A lone tyrosine is the only aromatic residue in the binding site on this target, a cell wall hydrolase from a Rhodospirillaceae bacterium. Around it lies a largely helical surface of aliphatic side chains mixed with polar and charged ones.

The target sequence: MSVTSLIAGTLMLATSAEATLISNPDIFCLSHAIYWETRGVEAQGASMVGEVVLNRVEHEEFPNTVCDVVNQPWQFAASSAMGAPIIEPQAFDDSVRVAIDTYLSGDPDNDALFFINSSVGMPNWARTLQVVGRYGDHVFLTFRDQ

The starting design, a 64-residue minibinder with two helices: RRSPRRLRSLMLKIIVITVLPLLEFVRDMVVNGDGPLSEEEKEEYKKQFDSQIERFRRIKARFR

In silico complex, binder last:
Amino acid sequence: MSVTSLIAGTLMLATSAEATLISNPDIFCLSHAIYWETRGVEAQGASMVGEVVLNRVEHEEFPNTVCDVVNQPWQFAASSAMGAPIIEPQAFDDSVRVAIDTYLSGDPDNDALFFINSSVGMPNWARTLQVVGRYGDHVFLTFRDQ
Amino acid sequence: RRSPRRLRSLMLKIIVITVLPLLEFVRDMVVNGDGPLSEEEKEEYKKQFDSQIERFRRIKARFR
């Protein structure tokens, strides 16, 4: 095997491996959920949106795939925006990075299942929930006592 | 006891931990080797490898 062939083969393998990560349906849908909710701004808020999606997949009250969770009507901006063009390619790239990081990290020490924008006030449905934390202008919540 | 989240990500983690050392090994061979490459060619390939290595190192750093 020539040196040039080894170089080309190795670089092509790395490119193929990265494409595999990005084309994974879970990472694809997670990236869109994060992008349309945060536009890739503020890593901890964006990460926590991703955590909500992944926590829902594990919870019996929600669908059990990432894409079904993200596409639930009225739950995430991505459900109505999924076919819309990505106007901010750098913000989307940042959201893909956050999605990969969140998806491949270990289990989180939180069980956030909901979030709200705190600037618009606490809706009545959220008053029965327990606050998990605040990140940026979002408040993250879960069910009380289970 | 299985975490579905860990199971979903296992194959992707294996891909990353396999590809990264291969990239590092081949880059080192190109840079330090007695191959037929000119110094200009070595530097150009080094840039390409360093770019890919940085991407995979960032991903791997999240595994903890």

Every structure and outcome here comes from prediction, and nothing has been measured. Each variant mutates the running best, which at first is the starting design.

Problem: Binder Pro4, in the first helix, rests against target Glu58. Would the Pro4→Ala variant be predicted to bind less well than the running best?

Solution: No, about as well. Alanine makes no lasting contact, while binder Arg5 shifts its salt bridge from target Glu51 to Glu58. The proline seems dispensable, but the running best stays.

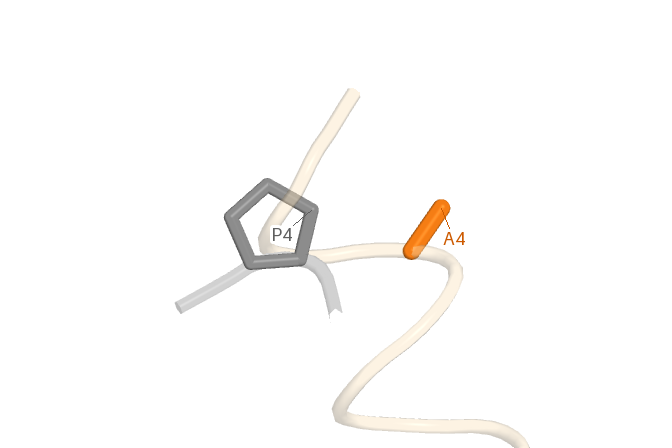
Pro4→Ala, with the old side chain gray and the new one orange; target residues, blue in these close-ups, are too distant to appear. The close-ups each come from a single predicted structure, whose polar contacts are dashed; the text follows the consensus of the predictions, so the two can differ.

Problem: Binder Ser9, in the first helix, touches target Tyr103. Rank Ser9→Tyr against the running best: which is predicted to bind more strongly?

Solution: The running best. The new ring reaches target Tyr103, Leu104 and Gly106, but binder Lys13 loses its packing on Leu104. So large a side chain may crowd its neighbors.

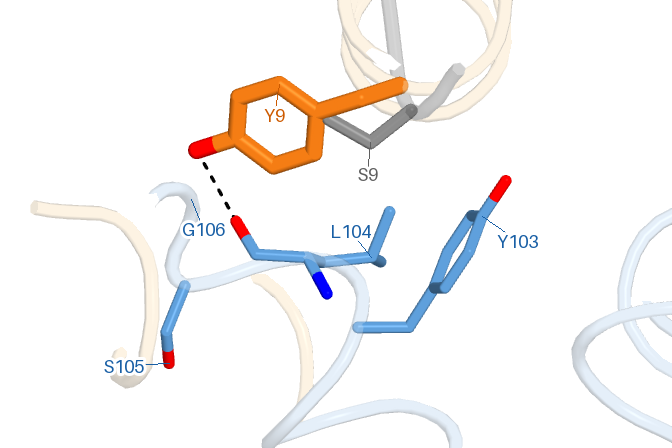
Ser9→Tyr beside target Tyr103, Leu104 and Gly106.

Problem: In the binder's first helix, Arg5 pairs with target Glu51, packs against Leu54 and Pro108, and hydrogen-bonds to Glu58 and Thr102. Binder Arg8 grazes target Asp26, Val57 and Tyr103, and binder Leu23 covers target Ala14. Up, down or flat: where do Arg5→Gly, Arg8→Val and Leu23→Tyr together send predicted binding?

Solution: Far down, and the binder can no longer be placed reliably. Glycine removes a well-connected side chain and tyrosine may be too bulky, but the three effects cannot be separated.

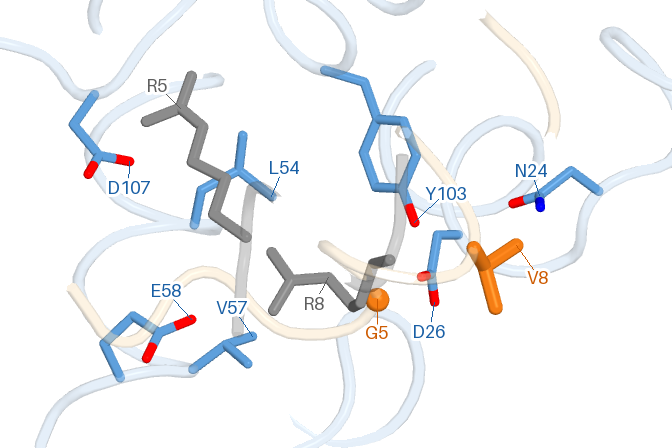
Arg5→Gly and Arg8→Val laid onto the earlier pose, near target Asp26, Leu54, Glu58 and Tyr103.

Problem: Binder Val26, late in the first helix, packs against target Leu6 and Thr10. Is predicted binding impaired by Val26→Thr?

Solution: No, it's preserved. Threonine, shaped much like valine, keeps both contacts, reaches target Ile7 and hydrogen-bonds to Thr10. That bond may just offset the cost of burying a hydroxyl. The running best is unchanged.

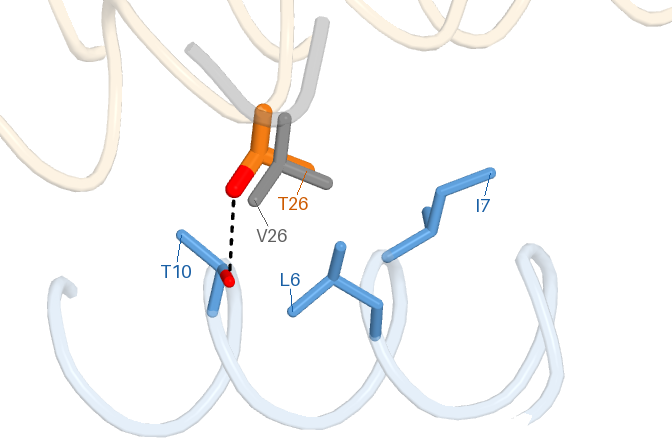
Val26→Thr with target Leu6, Ile7 and Thr10.

Problem: Binder Gln52, in the second helix, lies against target Ala14. Would Gln52→Lys be expected to weaken binding?

Solution: No, it is predicted to bind better. Lysine still covers target Ala14, and adds a hydrogen bond to Thr15 and a salt bridge with Glu18. Its greasy stem and charged tip probably suit this boundary between nonpolar and acidic surface. This variant becomes the running best.

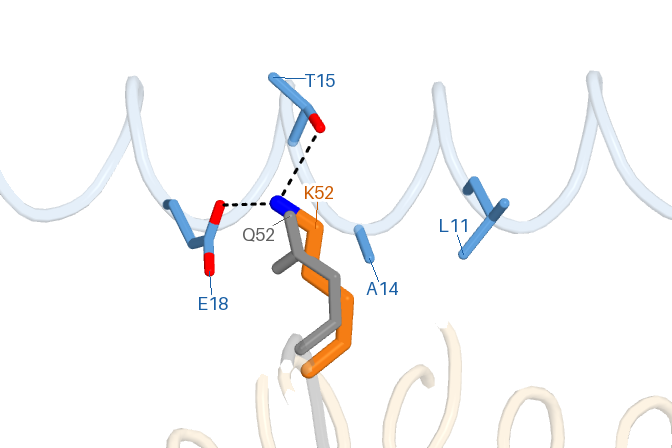
Gln52→Lys with target Ala14, Thr15 and Glu18.

Problem: Binder Leu12, in the first helix, nestles among target Leu21, Asn24, Tyr103 and Leu104. Which ranks higher in predicted binding, Leu12→Asn or the running best?

Solution: The running best. Asparagine keeps target Leu21 and Leu104 but loses Asn24 and Tyr103. A polar amide is probably a poor filling for this mostly hydrophobic pocket.

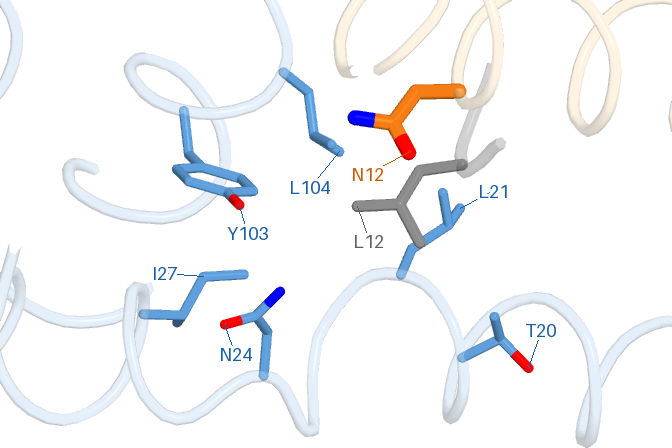
Leu12→Asn among target Leu21, Asn24, Tyr103 and Leu104.

Problem: Binder Phe56, in the second helix, lies across target Ala14, Ala17 and Glu18. Does Phe56→His move predicted binding up, down or not at all?

Solution: Sharply down, with no dependable arrangement of the two chains. The small target alanines leave room for a broad nonpolar ring, and histidine is probably too small and polar to stand in.

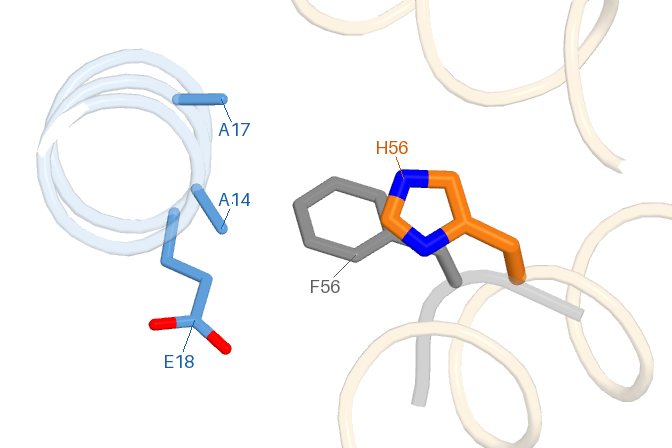
Phe56→His laid onto the earlier pose, by target Ala14, Ala17 and Glu18.

Problem: Binder Phe63, in the tail after the second helix, leans on target Leu104. Does Phe63→Leu impair computed binding?

Solution: Yes, it does. Leucine touches the same target residue, so the contacts alone don't explain the drop. The larger ring may simply cover more surface.

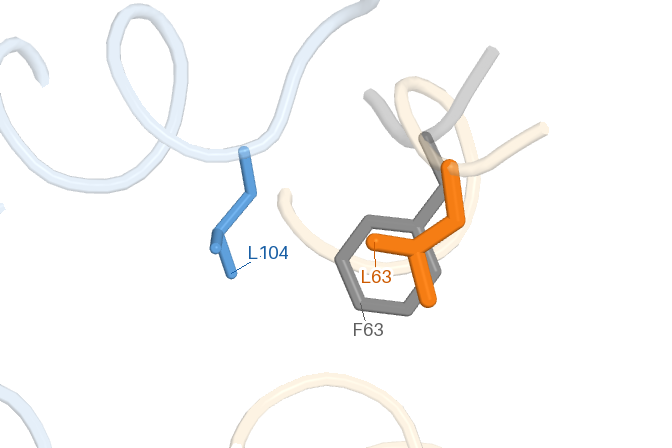
Phe63→Leu against target Leu104.

Problem: Binder Arg55, in the second helix, packs against target Glu18 and forms a salt bridge with it. Would the Arg55→Asn variant be predicted to bind less well?

Solution: No, it would bind better, and it becomes the running best. Asparagine hydrogen-bonds to target Glu18 instead. With binder Lys52 already pairing with that glutamate, a short neutral partner may suit better than a second positive charge.

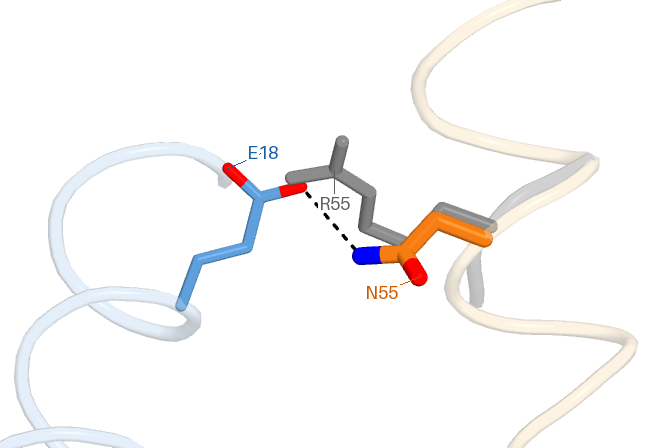
Arg55→Asn beside target Glu18.

Problem: Binder Leu22, in the first helix, touches target Thr10. Binder Phe56 covers target Ala14, Ala17 and Glu18, and binder Phe63 meets target Leu104. Rank Leu22→Phe, Phe56→Tyr and Phe63→His, made together, against the running best: which has stronger predicted binding?

Solution: The running best, by far, and the variant's placement is uncertain. Both phenylalanines become more polar, which may matter, but no single mutation can be blamed.

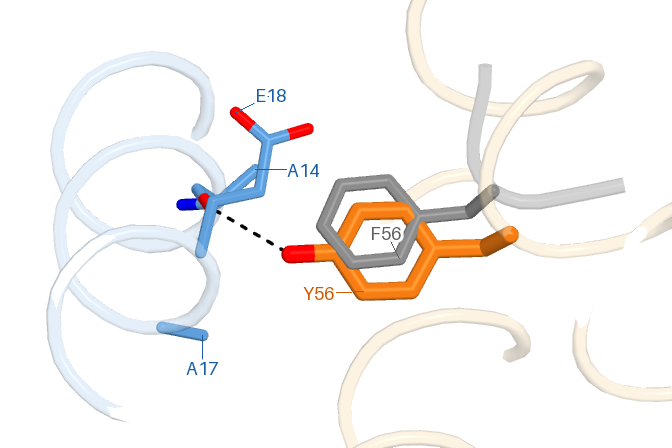
Phe56→Tyr near target Ala14, Ala17 and Glu18.

Problem: With Asn55 now in the binder, its Leu12 still contacts target Leu21, Asn24, Tyr103 and Leu104. Up, down or flat: what does Leu12→Asn do to predicted binding here?

Solution: Down, and by a lot. Asparagine holds only target Leu21, while binder Lys13 and Ile15 lose their packing on target Leu104 and Ala17. The leucine appears to help seat this stretch of helix.

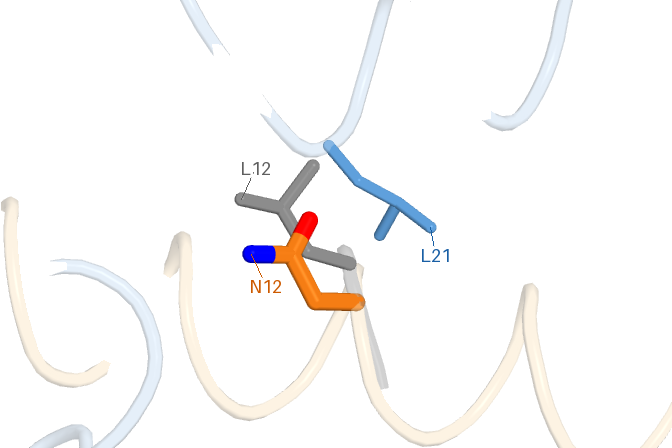
Leu12→Asn by target Leu21, with the old binder laid onto the new pose.

Problem: In the binder, Arg6 forms a salt bridge with target Asp107, Arg8 skims target Asp26, Val57, Glu58 and Tyr103, and Phe56 spans target Ala14, Ala17 and Glu18. Is predicted binding impaired by combining Arg6→Tyr, Arg8→Trp and Phe56→Arg?

Solution: Yes, severely, and no trustworthy pose emerges. Putting a charge over the target alanines is a plausible cause, given the histidine result, though the two new rings could also contribute.

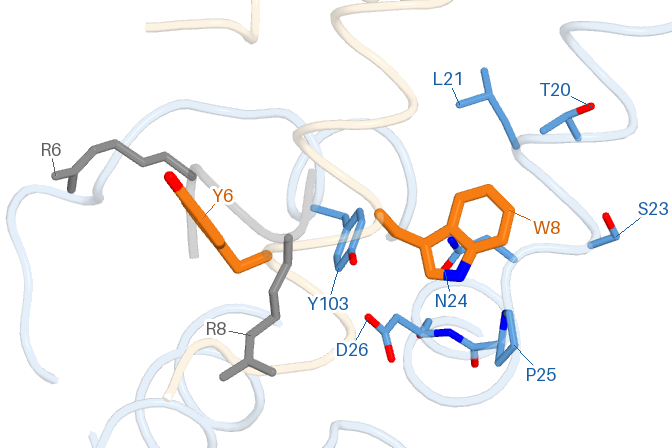
Arg6→Tyr and Arg8→Trp laid onto the earlier pose, near target Asn24, Asp26 and Tyr103.

Problem: Binder Val19, midway along the first helix, touches target Ala14. Would Val19→Thr be expected to bind less well than the running best?

Solution: No, about as well. Threonine keeps the contact, so shape may count for more here than strict hydrophobicity. The running best retains valine.

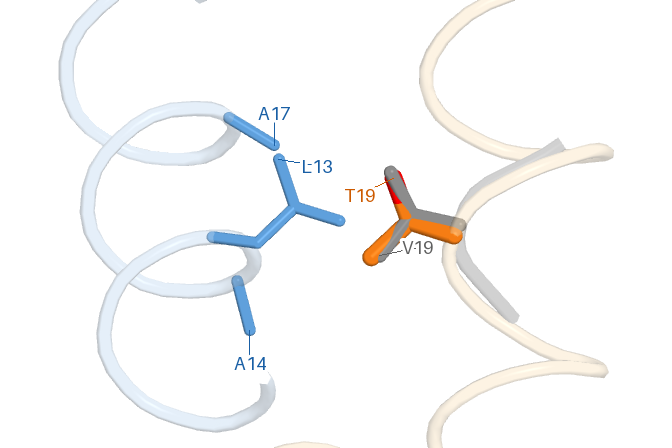
Val19→Thr near target Leu13, Ala14 and Ala17.

Problem: Binder Arg6 pairs with target Asp107, binder Arg8 only brushes target Asp26 and its surroundings, and binder Ser9 sits against target Tyr103. Which is predicted to bind more strongly, the running best or a variant with Arg6→Glu, Arg8→Asn and Ser9→Thr?

Solution: The variant, which becomes the running best. In the binder, Glu6 has no steady partner, but Asn8 hydrogen-bonds to target Asn24, Asp26 and Tyr103, and Thr9 packs against target Leu104. Binder Arg5 also gains packing and a hydrogen bond with target Tyr103. The new polar network may outweigh the lost salt bridge, though the credit belongs to the set.

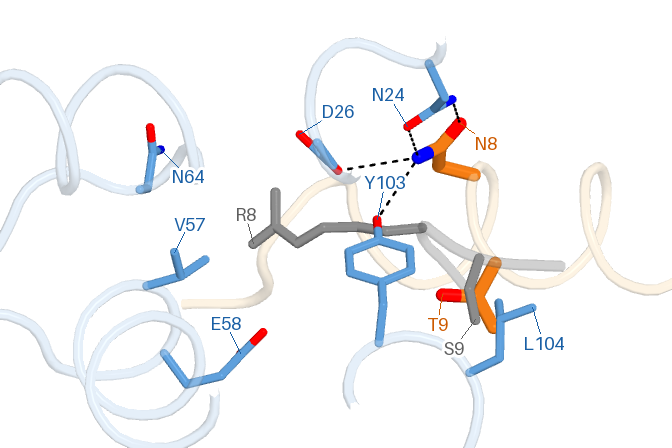
Arg8→Asn and Ser9→Thr with target Asn24, Asp26, Tyr103 and Leu104.

Problem: Next to the new Asn8 and Thr9, binder Leu12 still sits among target Leu21, Asn24, Tyr103 and Leu104. Is predicted binding up, down or flat with Leu12→Asn?

Solution: Far down. Asparagine retains only the two target leucines, and binder Asn8 loses its bond to target Asn24. The added polar contacts apparently cannot replace a hydrophobic anchor.

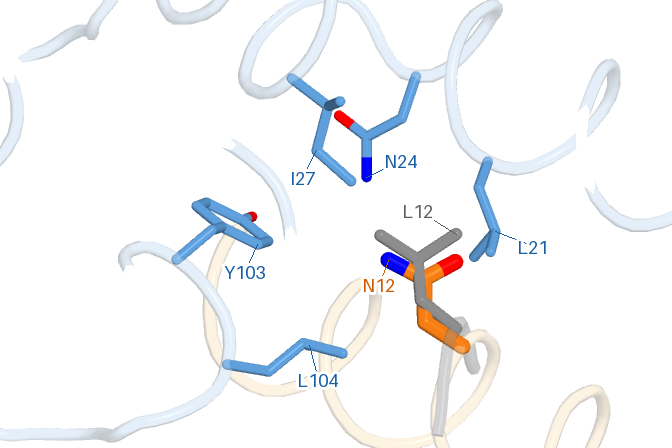
Leu12→Asn with target Leu21, Asn24, Tyr103 and Leu104.

Problem: Binder Phe63 still rests on target Leu104. Is modelled binding impaired by Phe63→Leu in this running best?

Solution: Yes, heavily. Leucine keeps that contact, but binder Arg5, Leu12 and Arg58 lose packing on target Leu54, Asn24 and Arg97, respectively. The ring may help steady the wider interface.

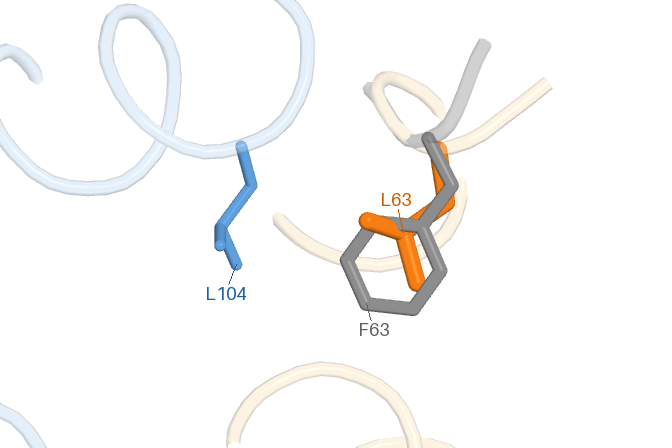
Phe63→Leu next to target Leu104.

Problem: Binder Ile59, late in the second helix, packs against target Ile100. Would the Ile59→Ala variant be predicted to bind less well?

Solution: Yes, much less well. Alanine makes a backbone hydrogen bond to target Asp101 but no longer reaches Ile100, and binder Arg58 loses its salt bridge with Asp101. The short side chain probably leaves a hydrophobic gap.

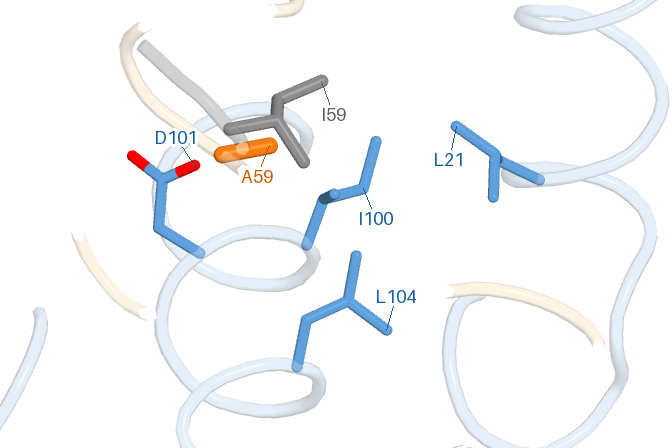
Ile59→Ala near target Leu21, Ile100, Asp101 and Leu104.

The best design overall carries Arg6→Glu, Arg8→Asn, Ser9→Thr, Gln52→Lys and Arg55→Asn. It is predicted to bind far better than the start, with a confidently modelled interface.

The final sequence: RRSPRELNTLMLKIIVITVLPLLEFVRDMVVNGDGPLSEEEKEEYKKQFDSKIENFRRIKARFR

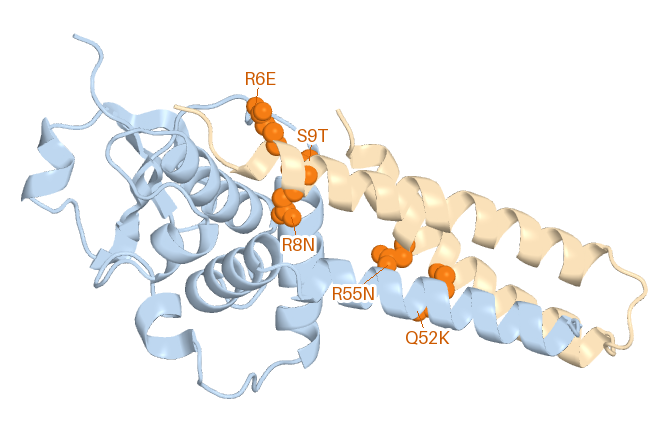
The final complex, with the target pale blue, the binder pale orange and the side chains that differ from the start as orange spheres.

For this target, the predictions favor a hydrophobic core. Binder Leu12 fills the pocket formed by target Leu21, Tyr103 and Leu104, and binder Phe56 covers target Ala14 and Ala17. Binder Ile59 meets target Ile100, and binder Phe63 caps target Leu104. Smaller or more polar replacements at these four positions all lower predicted binding, whereas binder positions 19 and 26 tolerate threonine.

At the rim, the predictions favor polar side chains that fit their partners: binder Lys52 and Asn55 at target Glu18 and, as part of a set, binder Asn8 and Thr9 around target Asn24, Asp26, Tyr103 and Leu104. They argue against a bulky tyrosine at binder position 9, and against assuming that more contacts or another salt bridge must make a better design.